Client: Which surface of the target does this nanobody cover?

Consultant: The target is an archaeal TATA-box-binding protein, and the nanobody lies across its beta strands and neighbouring loops, a mix of hydrophobic, polar and charged residues. All structures here are computed, and effects on binding are predicted from them rather than measured.

Client: Here is the target sequence: MPRPKPHTKIENVVASVILNQRLDLDEIAATMPNVEFDPEQFPGLVYRLKKPKTATLIFNSGKMVCTGAKSEKEAKRAVHKIVKNIKEAGIEITGKPIIVVQNIVASASLGAELNLELAAMKLENTLYEPEQFPGLIYRMRDPKVVILLFGSGKLVITGAKFEPQIDEAAEKVMERLLELGVMRIPEGEDWETVEEPSKKRQPVKREQEEEEDEEDEDEE

And here is the starting nanobody: QVQLQESGGGLVQAGGSLRLSCAASGTTFSPPIMGWYRQAPGKEREFVATIVLSDIIEYADSVKGRFTISRDNAKNTVYLQMNSLKPEDTAVYYCAVSRNARRPVEYWGQGTQVTVSS

Backbone model:
Amino acid sequence: MPRPKPHTKIENVVASVILNQRLDLDEIAATMPNVEFDPEQFPGLVYRLKKPKTATLIFNSGKMVCTGAKSEKEAKRAVHKIVKNIKEAGIEITGKPIIVVQNIVASASLGAELNLELAAMKLENTLYEPEQFPGLIYRMRDPKVVILLFGSGKLVITGAKFEPQIDEAAEKVMERLLELGVMRIPEGEDWETVEEPSKKRQPVKREQEEEEDEEDEDEE
Amino acid sequence: QVQLQESGGGLVQAGGSLRLSCAASGTTFSPPIMGWYRQAPGKEREFVATIVLSDIIEYADSVKGRFTISRDNAKNTVYLQMNSLKPEDTAVYYCAVSRNARRPVEYWGQGTQVTVSS
């Protein structure tokens, strides 16, 4: 029976934006709905969209950060919609936004429980402090991501810059965990490995725990 | 749950310098929005500085040119270098972070006291 592929789901995309143009945030706040701007509390304007459901900080330099998108395409659509809406309000924008994905957060399931204590002993570049956080923190070098592994076989993958890296990382860590013998295979199944694992000795780095970005829903 | 721990506060003479640090735990991805606020006795908490991602940096007018914000994403830490300190900089300084642009401040630190004597 061939092994199942990990199921992945993108939870949040963080994108930076450079508009290369100054913006009058007071004018935007006076003209447009669904924005918050209180420069005594924070120098950026909060622009909330319902579709796609996102929030974007906008600074007077024309730089922005968009959060809450569920794909790179969705993040780009949100930014273009914000720029379009500002133009339609009569505020001149001549620059084209340069949009760069800075972080993708995804969840995944391996479909099998993990022995986290054993994984922490065998897997390189890990930190496991269960009294502080129940997950094992794993820093993968290629793709360069950080993965939180939970005993249930649930994962959180963070730090990806491109969507294909999510599936690549999930598949690589699953293969590695199978090779190390730390997965509890469901009864009656035989999940193949594609290569025999090599044992490594790695200095253990102290690494912080990682969580998914949280998003609040706007109420209407 | 993100937890924040400030350090580096203290007593300093006017004209002196201090460096504040704030480490974020409970996340391995550095929050995109990090910043500093302060509250003097009997006053409202006020914005001091923010760094968004690595290239959007804003300061309150009262500290511009004297304070420098920076971050170390590998350590999930934000810093505030405070130079040319004045007695009016005396306050409790709070670290603040957010993972979500819907709320530019999602989590607050406990605060660290900075006292600038004449």

Numbering runs sequentially along each chain, not by an antibody scheme. What does Val52Leu in the binder's CDR2 do?

Consultant: It is expected to hurt binding greatly. Val52 rests against the target's Phe59 and Val65, whereas the leucine candidate has no reliable pose. Both residues are hydrophobic, so the site may need valine's shorter shape.

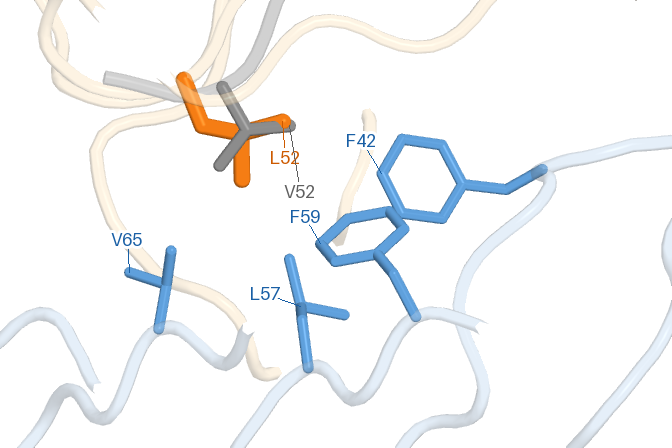
Val52Leu, with the old side chain gray, the new one orange, and target Phe42, Leu57, Phe59 and Val65 blue. These views use one predicted model apiece and draw its polar contacts as dashes; only those that persist from model to model count as bonds in the text.

Client: And Asp55Ser, in the same loop?

Consultant: Computed binding goes down. Asp55 has a backbone hydrogen bond with the target's Lys63, and with serine the binder's placement is uncertain. Serine could make that bond too, so the missing negative charge near the lysine may be what matters.

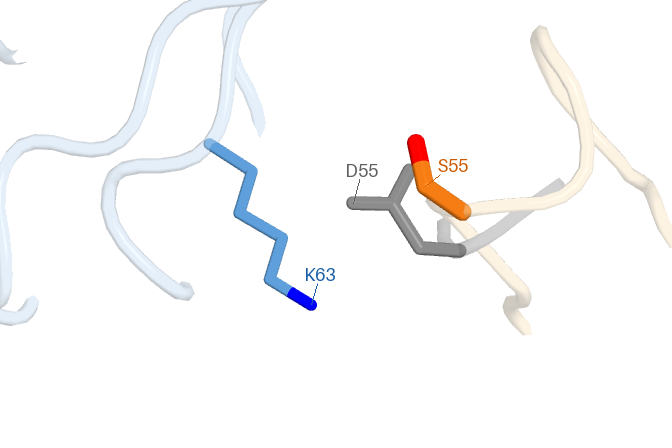
Asp55Ser beside target Lys63.

Client: What about Leu53Ser, also in CDR2?

Consultant: That is a large predicted loss. Leu53 lies against the target's Ser16, Val65 and Gln102. The candidate has no dependable pose, plausibly because a small polar serine cannot cover that patch.

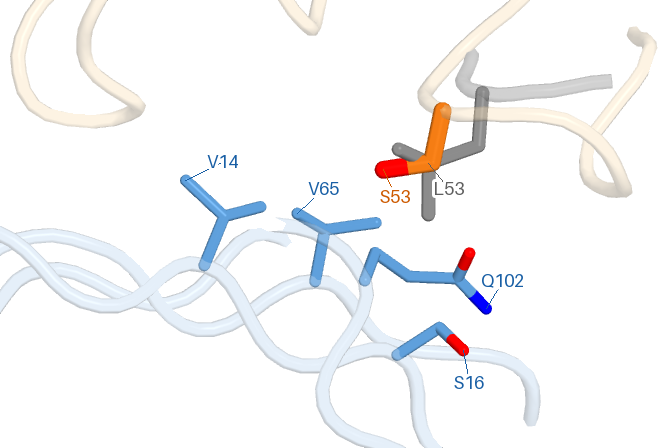
Leu53Ser with target Val14, Ser16, Val65 and Gln102.

Client: How does Asn100Arg in CDR3 fare?

Consultant: It is expected to enhance affinity, and this becomes the best design so far. Asn100 only grazes the target's Ala55 and Thr67. Arginine brushes Thr67 and Glu214, while the binder's Pro104 gains contact with target Leu57. A positive charge may suit the target's acidic tail, though such light contacts leave that unsettled.

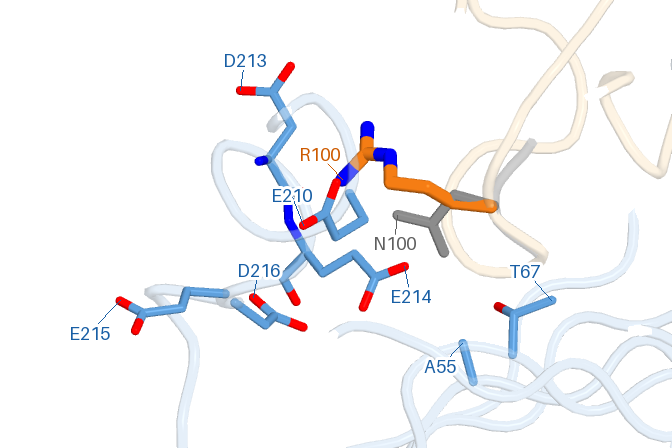
Asn100Arg with target Ala55, Thr67 and acidic tail residues including Glu214.

Client: Keeping Arg100, what about Thr27Ser in CDR1 with Ile56Thr in CDR2?

Consultant: This candidate is predicted to bind far worse. Neither residue at 27 holds a steady contact. Ile56 touches the target's Phe59, Lys63 and Met64, and threonine trades Met64 for Val65. The binder shifts, forming some new contacts but losing others, including Asp55's hydrogen bond to Lys63. Reduced hydrophobic bulk at 56 is a plausible cause, but the changes are not separated.

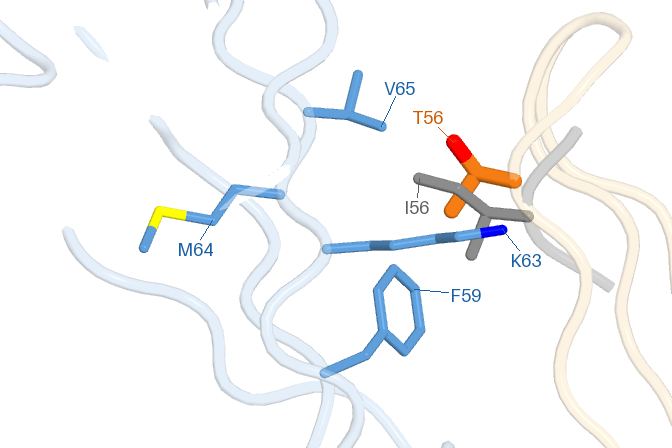
Ile56Thr among target Phe59, Lys63, Met64 and Val65.

Client: What happens with Arg100Asn and Ala101Pro together in CDR3?

Consultant: Computed binding drops sharply, and no pose is trustworthy. The reversion removes Arg100, which lightly touches target Thr67 and Glu214. Ala101 nestles against the target's Ala55, Thr56, Leu57 and Thr67, with a backbone hydrogen bond to Thr67. Proline restricts the backbone and lacks an amide hydrogen, which may add to the cost of the reversion.

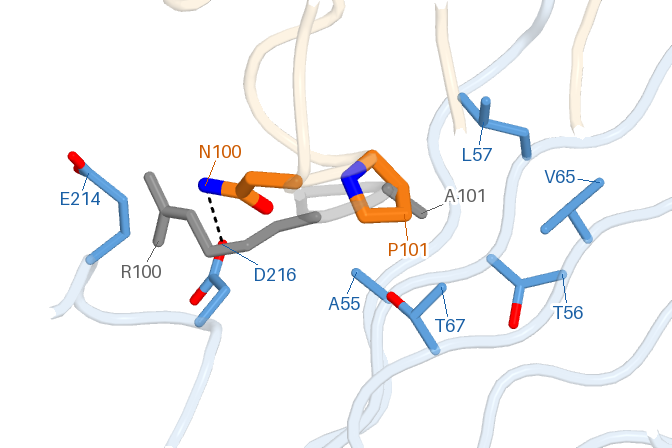
Ala101Pro and Arg100Asn with target Ala55, Thr56, Leu57, Thr67 and Glu214.

Client: And Thr27Asn in CDR1 with Glu58Ser in CDR2?

Consultant: The pair is expected to help, and both join Arg100 in the best design so far. Asn27 reaches the target's Phe133, where threonine has no steady partner. Ser58 keeps glutamate's contact with target Pro43 but gives up Phe59.

The pose also shifts. The binder's Phe29 meets target Arg139 and Val146, its Thr28 leaves target Leu148, and its Asp55 exchanges the backbone hydrogen bond with Lys63 for a salt bridge. That rearrangement may explain the gain, but neither change can take the credit alone.

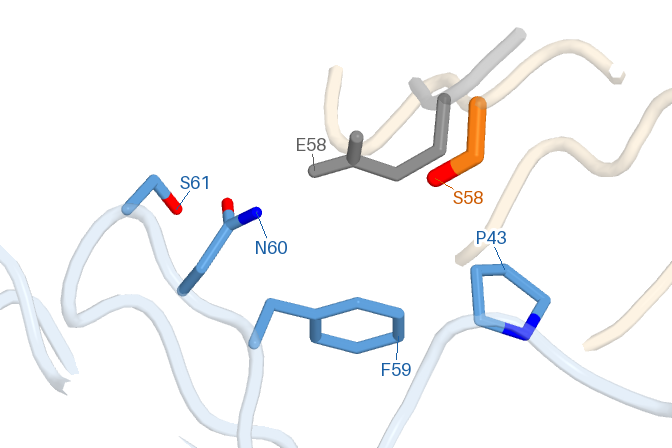
Glu58Ser near target Pro43, Phe59, Asn60 and Ser61.

Client: From there, what do Asn27Pro in CDR1 and Tyr107Leu in CDR3 do?

Consultant: They are expected to reduce affinity. Proline loses the contact with target Phe133, and the binder's Phe29 comes away from Arg139 and Val146. Position 107 has no steady contact either way. A reshaped CDR1 could be responsible, though an indirect effect of Leu107 remains possible.

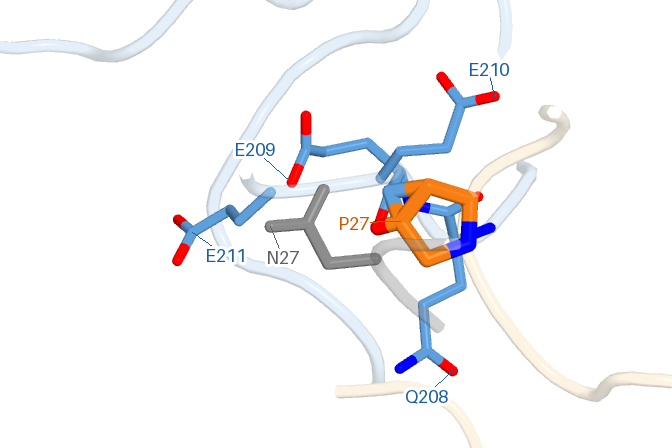
Asn27Pro, with the old binder laid onto the new pose, near target Gln208, Glu209, Glu210 and Glu211.

Client: What about Arg100Asn with Pro104Trp, both in CDR3?

Consultant: A large predicted loss follows, with no credible placement of the binder. Arg100 skims the target's Thr67, Glu215 and Asp216, and Pro104 fits against its Phe42 and Val46. Tryptophan may be too bulky there, but the charge at 100 disappears at the same time.

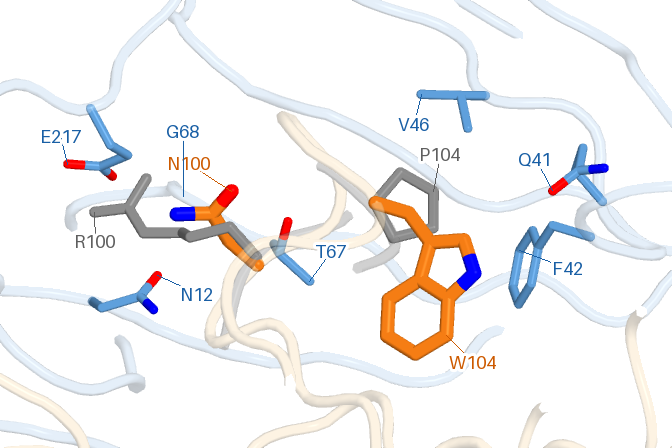
Arg100Asn and Pro104Trp with target Phe42, Val46, Thr67 and Glu217.

Client: How about Gly26Ile in CDR1?

Consultant: Computed binding is essentially unchanged, so glycine stays. Gly26 just grazes the target's Phe133, and isoleucine finds no lasting partner. The binder's Phe29 trades target Arg139 for Thr158. The added hydrophobic side chain seems to have nothing to bury itself against.

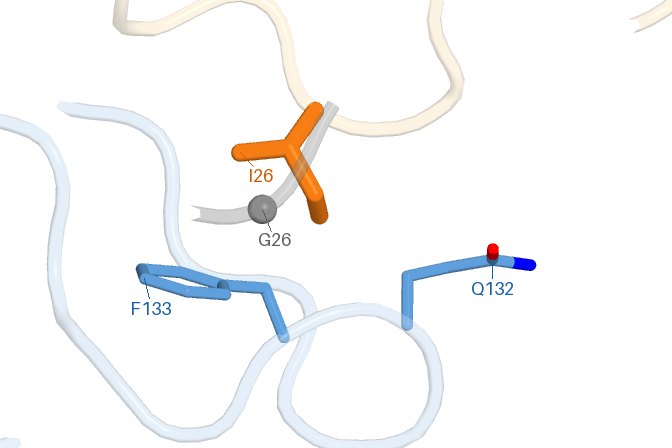
Gly26Ile near target Gln132 and Phe133.

Client: And Ile33Thr, further along CDR1?

Consultant: It is predicted to bind much worse. Ile33 sits against the target's Phe42 and Leu57, and with threonine the pose is unreliable. A smaller residue bearing a hydroxyl probably matches this greasy patch poorly.

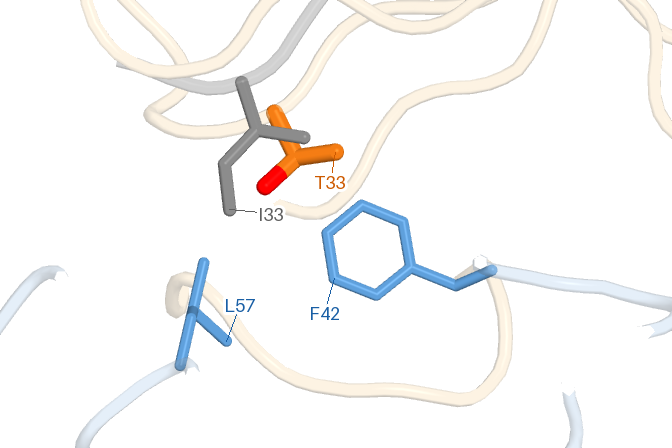
Ile33Thr beside target Phe42 and Leu57.

Client: What does Arg102Asn do in CDR3?

Consultant: It is expected to reduce affinity greatly. Arg102 lies along the target's Arg48, Ala55 and Asp218. It makes a backbone hydrogen bond with Arg48, a hydrogen bond to the backbone of Thr54 and a salt bridge with Glu219. The asparagine candidate has no convincing pose. Arginine's reach and bonding apparently outweigh any repulsion from nearby Arg48.

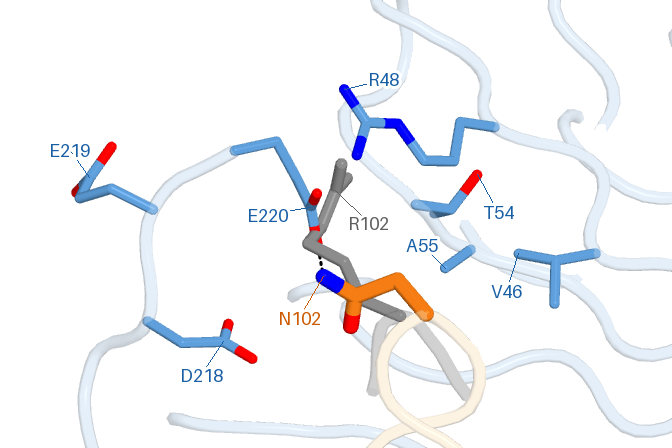
Arg102Asn with target Arg48, Thr54, Ala55, Asp218 and Glu219.

Client: What if the charge is reversed, with Arg102Asp?

Consultant: Computed binding again falls steeply, and the placement is uncertain. Aspartate could in principle attract the target's Arg48, but it is probably too short to replace arginine's bond to Thr54, and it would repel Glu219.

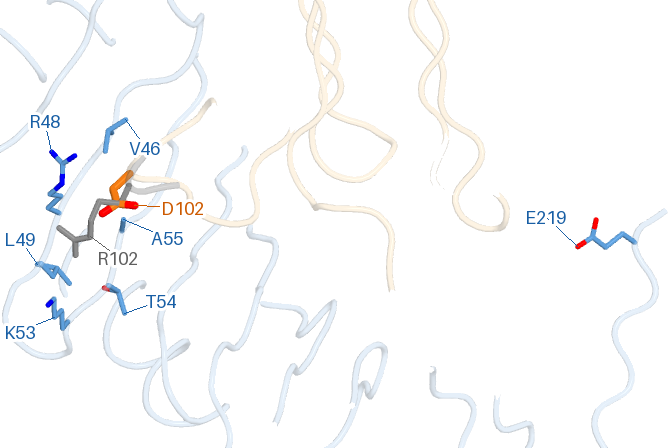
Arg102Asp with target Arg48, Lys53, Thr54 and Glu219.

Client: What about Leu53Thr in CDR2 with Arg99Leu in CDR3?

Consultant: Together they are expected to hurt badly. The binder adopts a different pose, with Thr53 touching the target's Val105 in place of Ser16, Val65 and Gln102. Arg99's contact with target Glu211 goes, and leucine makes no steady replacement. The result echoes Leu53Ser, although either change could contribute.

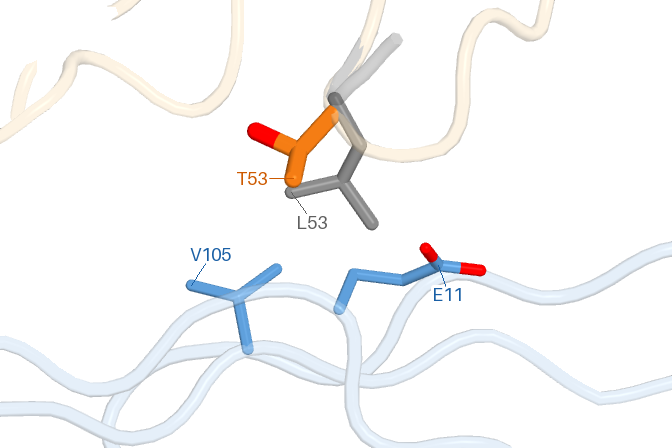
Leu53Thr, with the old binder laid onto the new pose, near target Glu11 and Val105.

Client: How does Ala101Tyr in CDR3 fare?

Consultant: This is a large predicted loss. Tyrosine keeps the target's Leu57 and Thr67 and reaches Val14 and Val65, but loses Ala55, Thr56 and the backbone hydrogen bond to Thr67. The binder shifts, and its Asp55 loses the salt bridge with Lys63. The ring probably prevents the close approach that alanine allows.

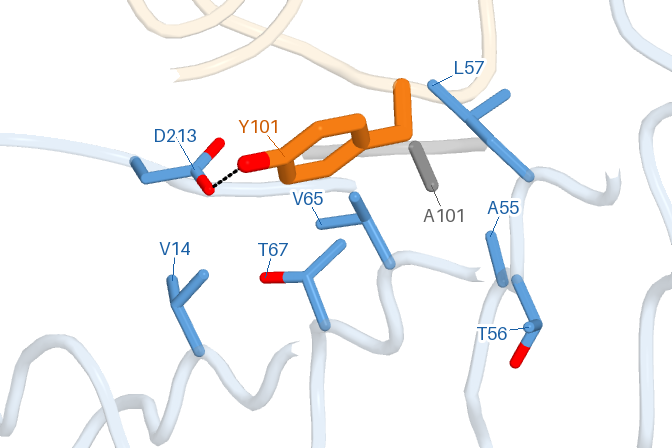
Ala101Tyr among target Val14, Ala55, Thr56, Leu57, Val65 and Thr67.

Client: And Leu53Arg with Ile56Leu, both in CDR2?

Consultant: The candidate is predicted to bind far worse, and it cannot be placed with confidence. Arginine brings charge to where Leu53 covers the target's Ser16, Val65 and Gln102, while leucine alters the branching where Ile56 meets Phe59 and Lys63. Either could spoil the fit.

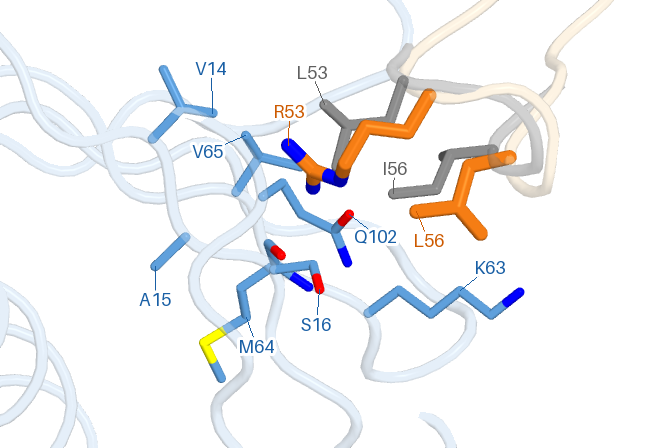
Leu53Arg and Ile56Leu, laid onto the earlier design's pose, with target Ser16, Lys63, Val65 and Gln102.

Client: What does Pro104Tyr in CDR3 do alone?

Consultant: Computed binding goes down a long way. Proline's contacts with the target's Phe42 and Val46 vanish, and tyrosine makes no steady ones. The pose shifts, taking the binder's Phe29 off target Arg139 and Val146. Along with the tryptophan candidate, this suggests that the site favors compact, rigid proline over a large aromatic ring.

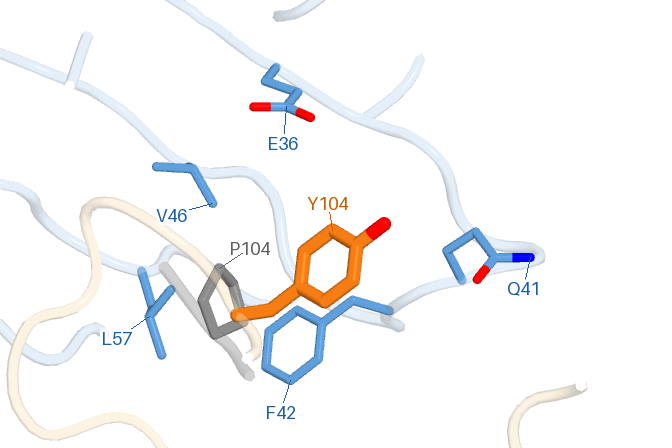
Pro104Tyr with target Gln41, Phe42, Val46 and Leu57.

Client: What about Ile56Leu in CDR2 with Arg102Tyr in CDR3?

Consultant: They are expected to reduce affinity severely, and no reliable pose emerges. Tyrosine cannot reproduce Arg102's salt bridge with target Glu219, and leucine may fit Phe59 and Lys63 differently from isoleucine. The other replacements at 102 make that change suspect, but Ile56Leu never appears alone.

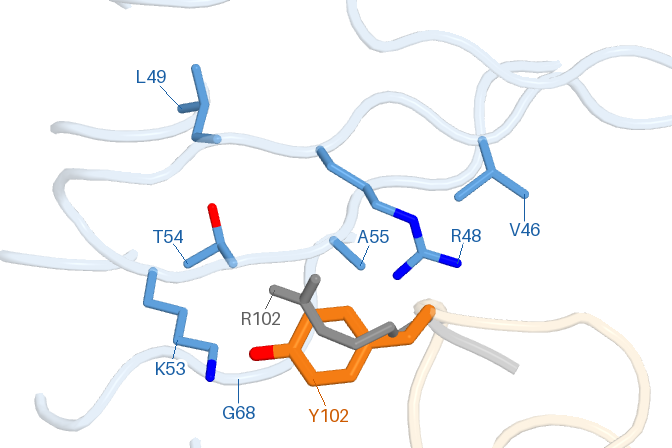
Arg102Tyr with target Val46, Arg48, Lys53, Thr54 and Ala55.

Client: Which design is best overall?

Consultant: The one carrying Thr27Asn, Glu58Ser and Asn100Arg. It is predicted to bind far better than the start, with a confidently modelled interface. Its sequence is: QVQLQESGGGLVQAGGSLRLSCAASGNTFSPPIMGWYRQAPGKEREFVATIVLSDIISYADSVKGRFTISRDNAKNTVYLQMNSLKPEDTAVYYCAVSRRARRPVEYWGQGTQVTVSS

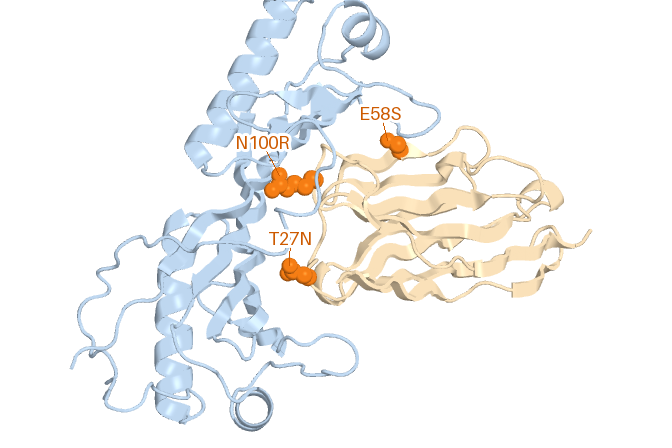
The final complex, with the target pale blue, the binder pale orange, and Asn27, Ser58 and Arg100 as orange spheres.

Client: So what does this target want from a binder?

Consultant: The predictions favor closely fitted hydrophobic residues over the strands and adjoining loops: binder Ile33 on target Phe42 and Leu57, Val52 and Leu53 around target Val65, and probably Ile56 on target Phe59. In CDR3 they favor a small Ala101 hydrogen bonded to target Thr67, a compact Pro104, and a long, positive Arg102 reaching target Thr54 and Glu219.

Around that core, they favor binder Asp55 beside target Lys63, Arg100 near the acidic tail, and Asn27 with Ser58 as a pair. The binder's Tyr37, Phe47 and Thr50 also meet the target loop from Gln41 to Pro43, though no candidate varies them. The predictions argue against small polar residues at 33 or 53, extra bulk at 52, 101 or 104, and removing the charge at 55 or 102.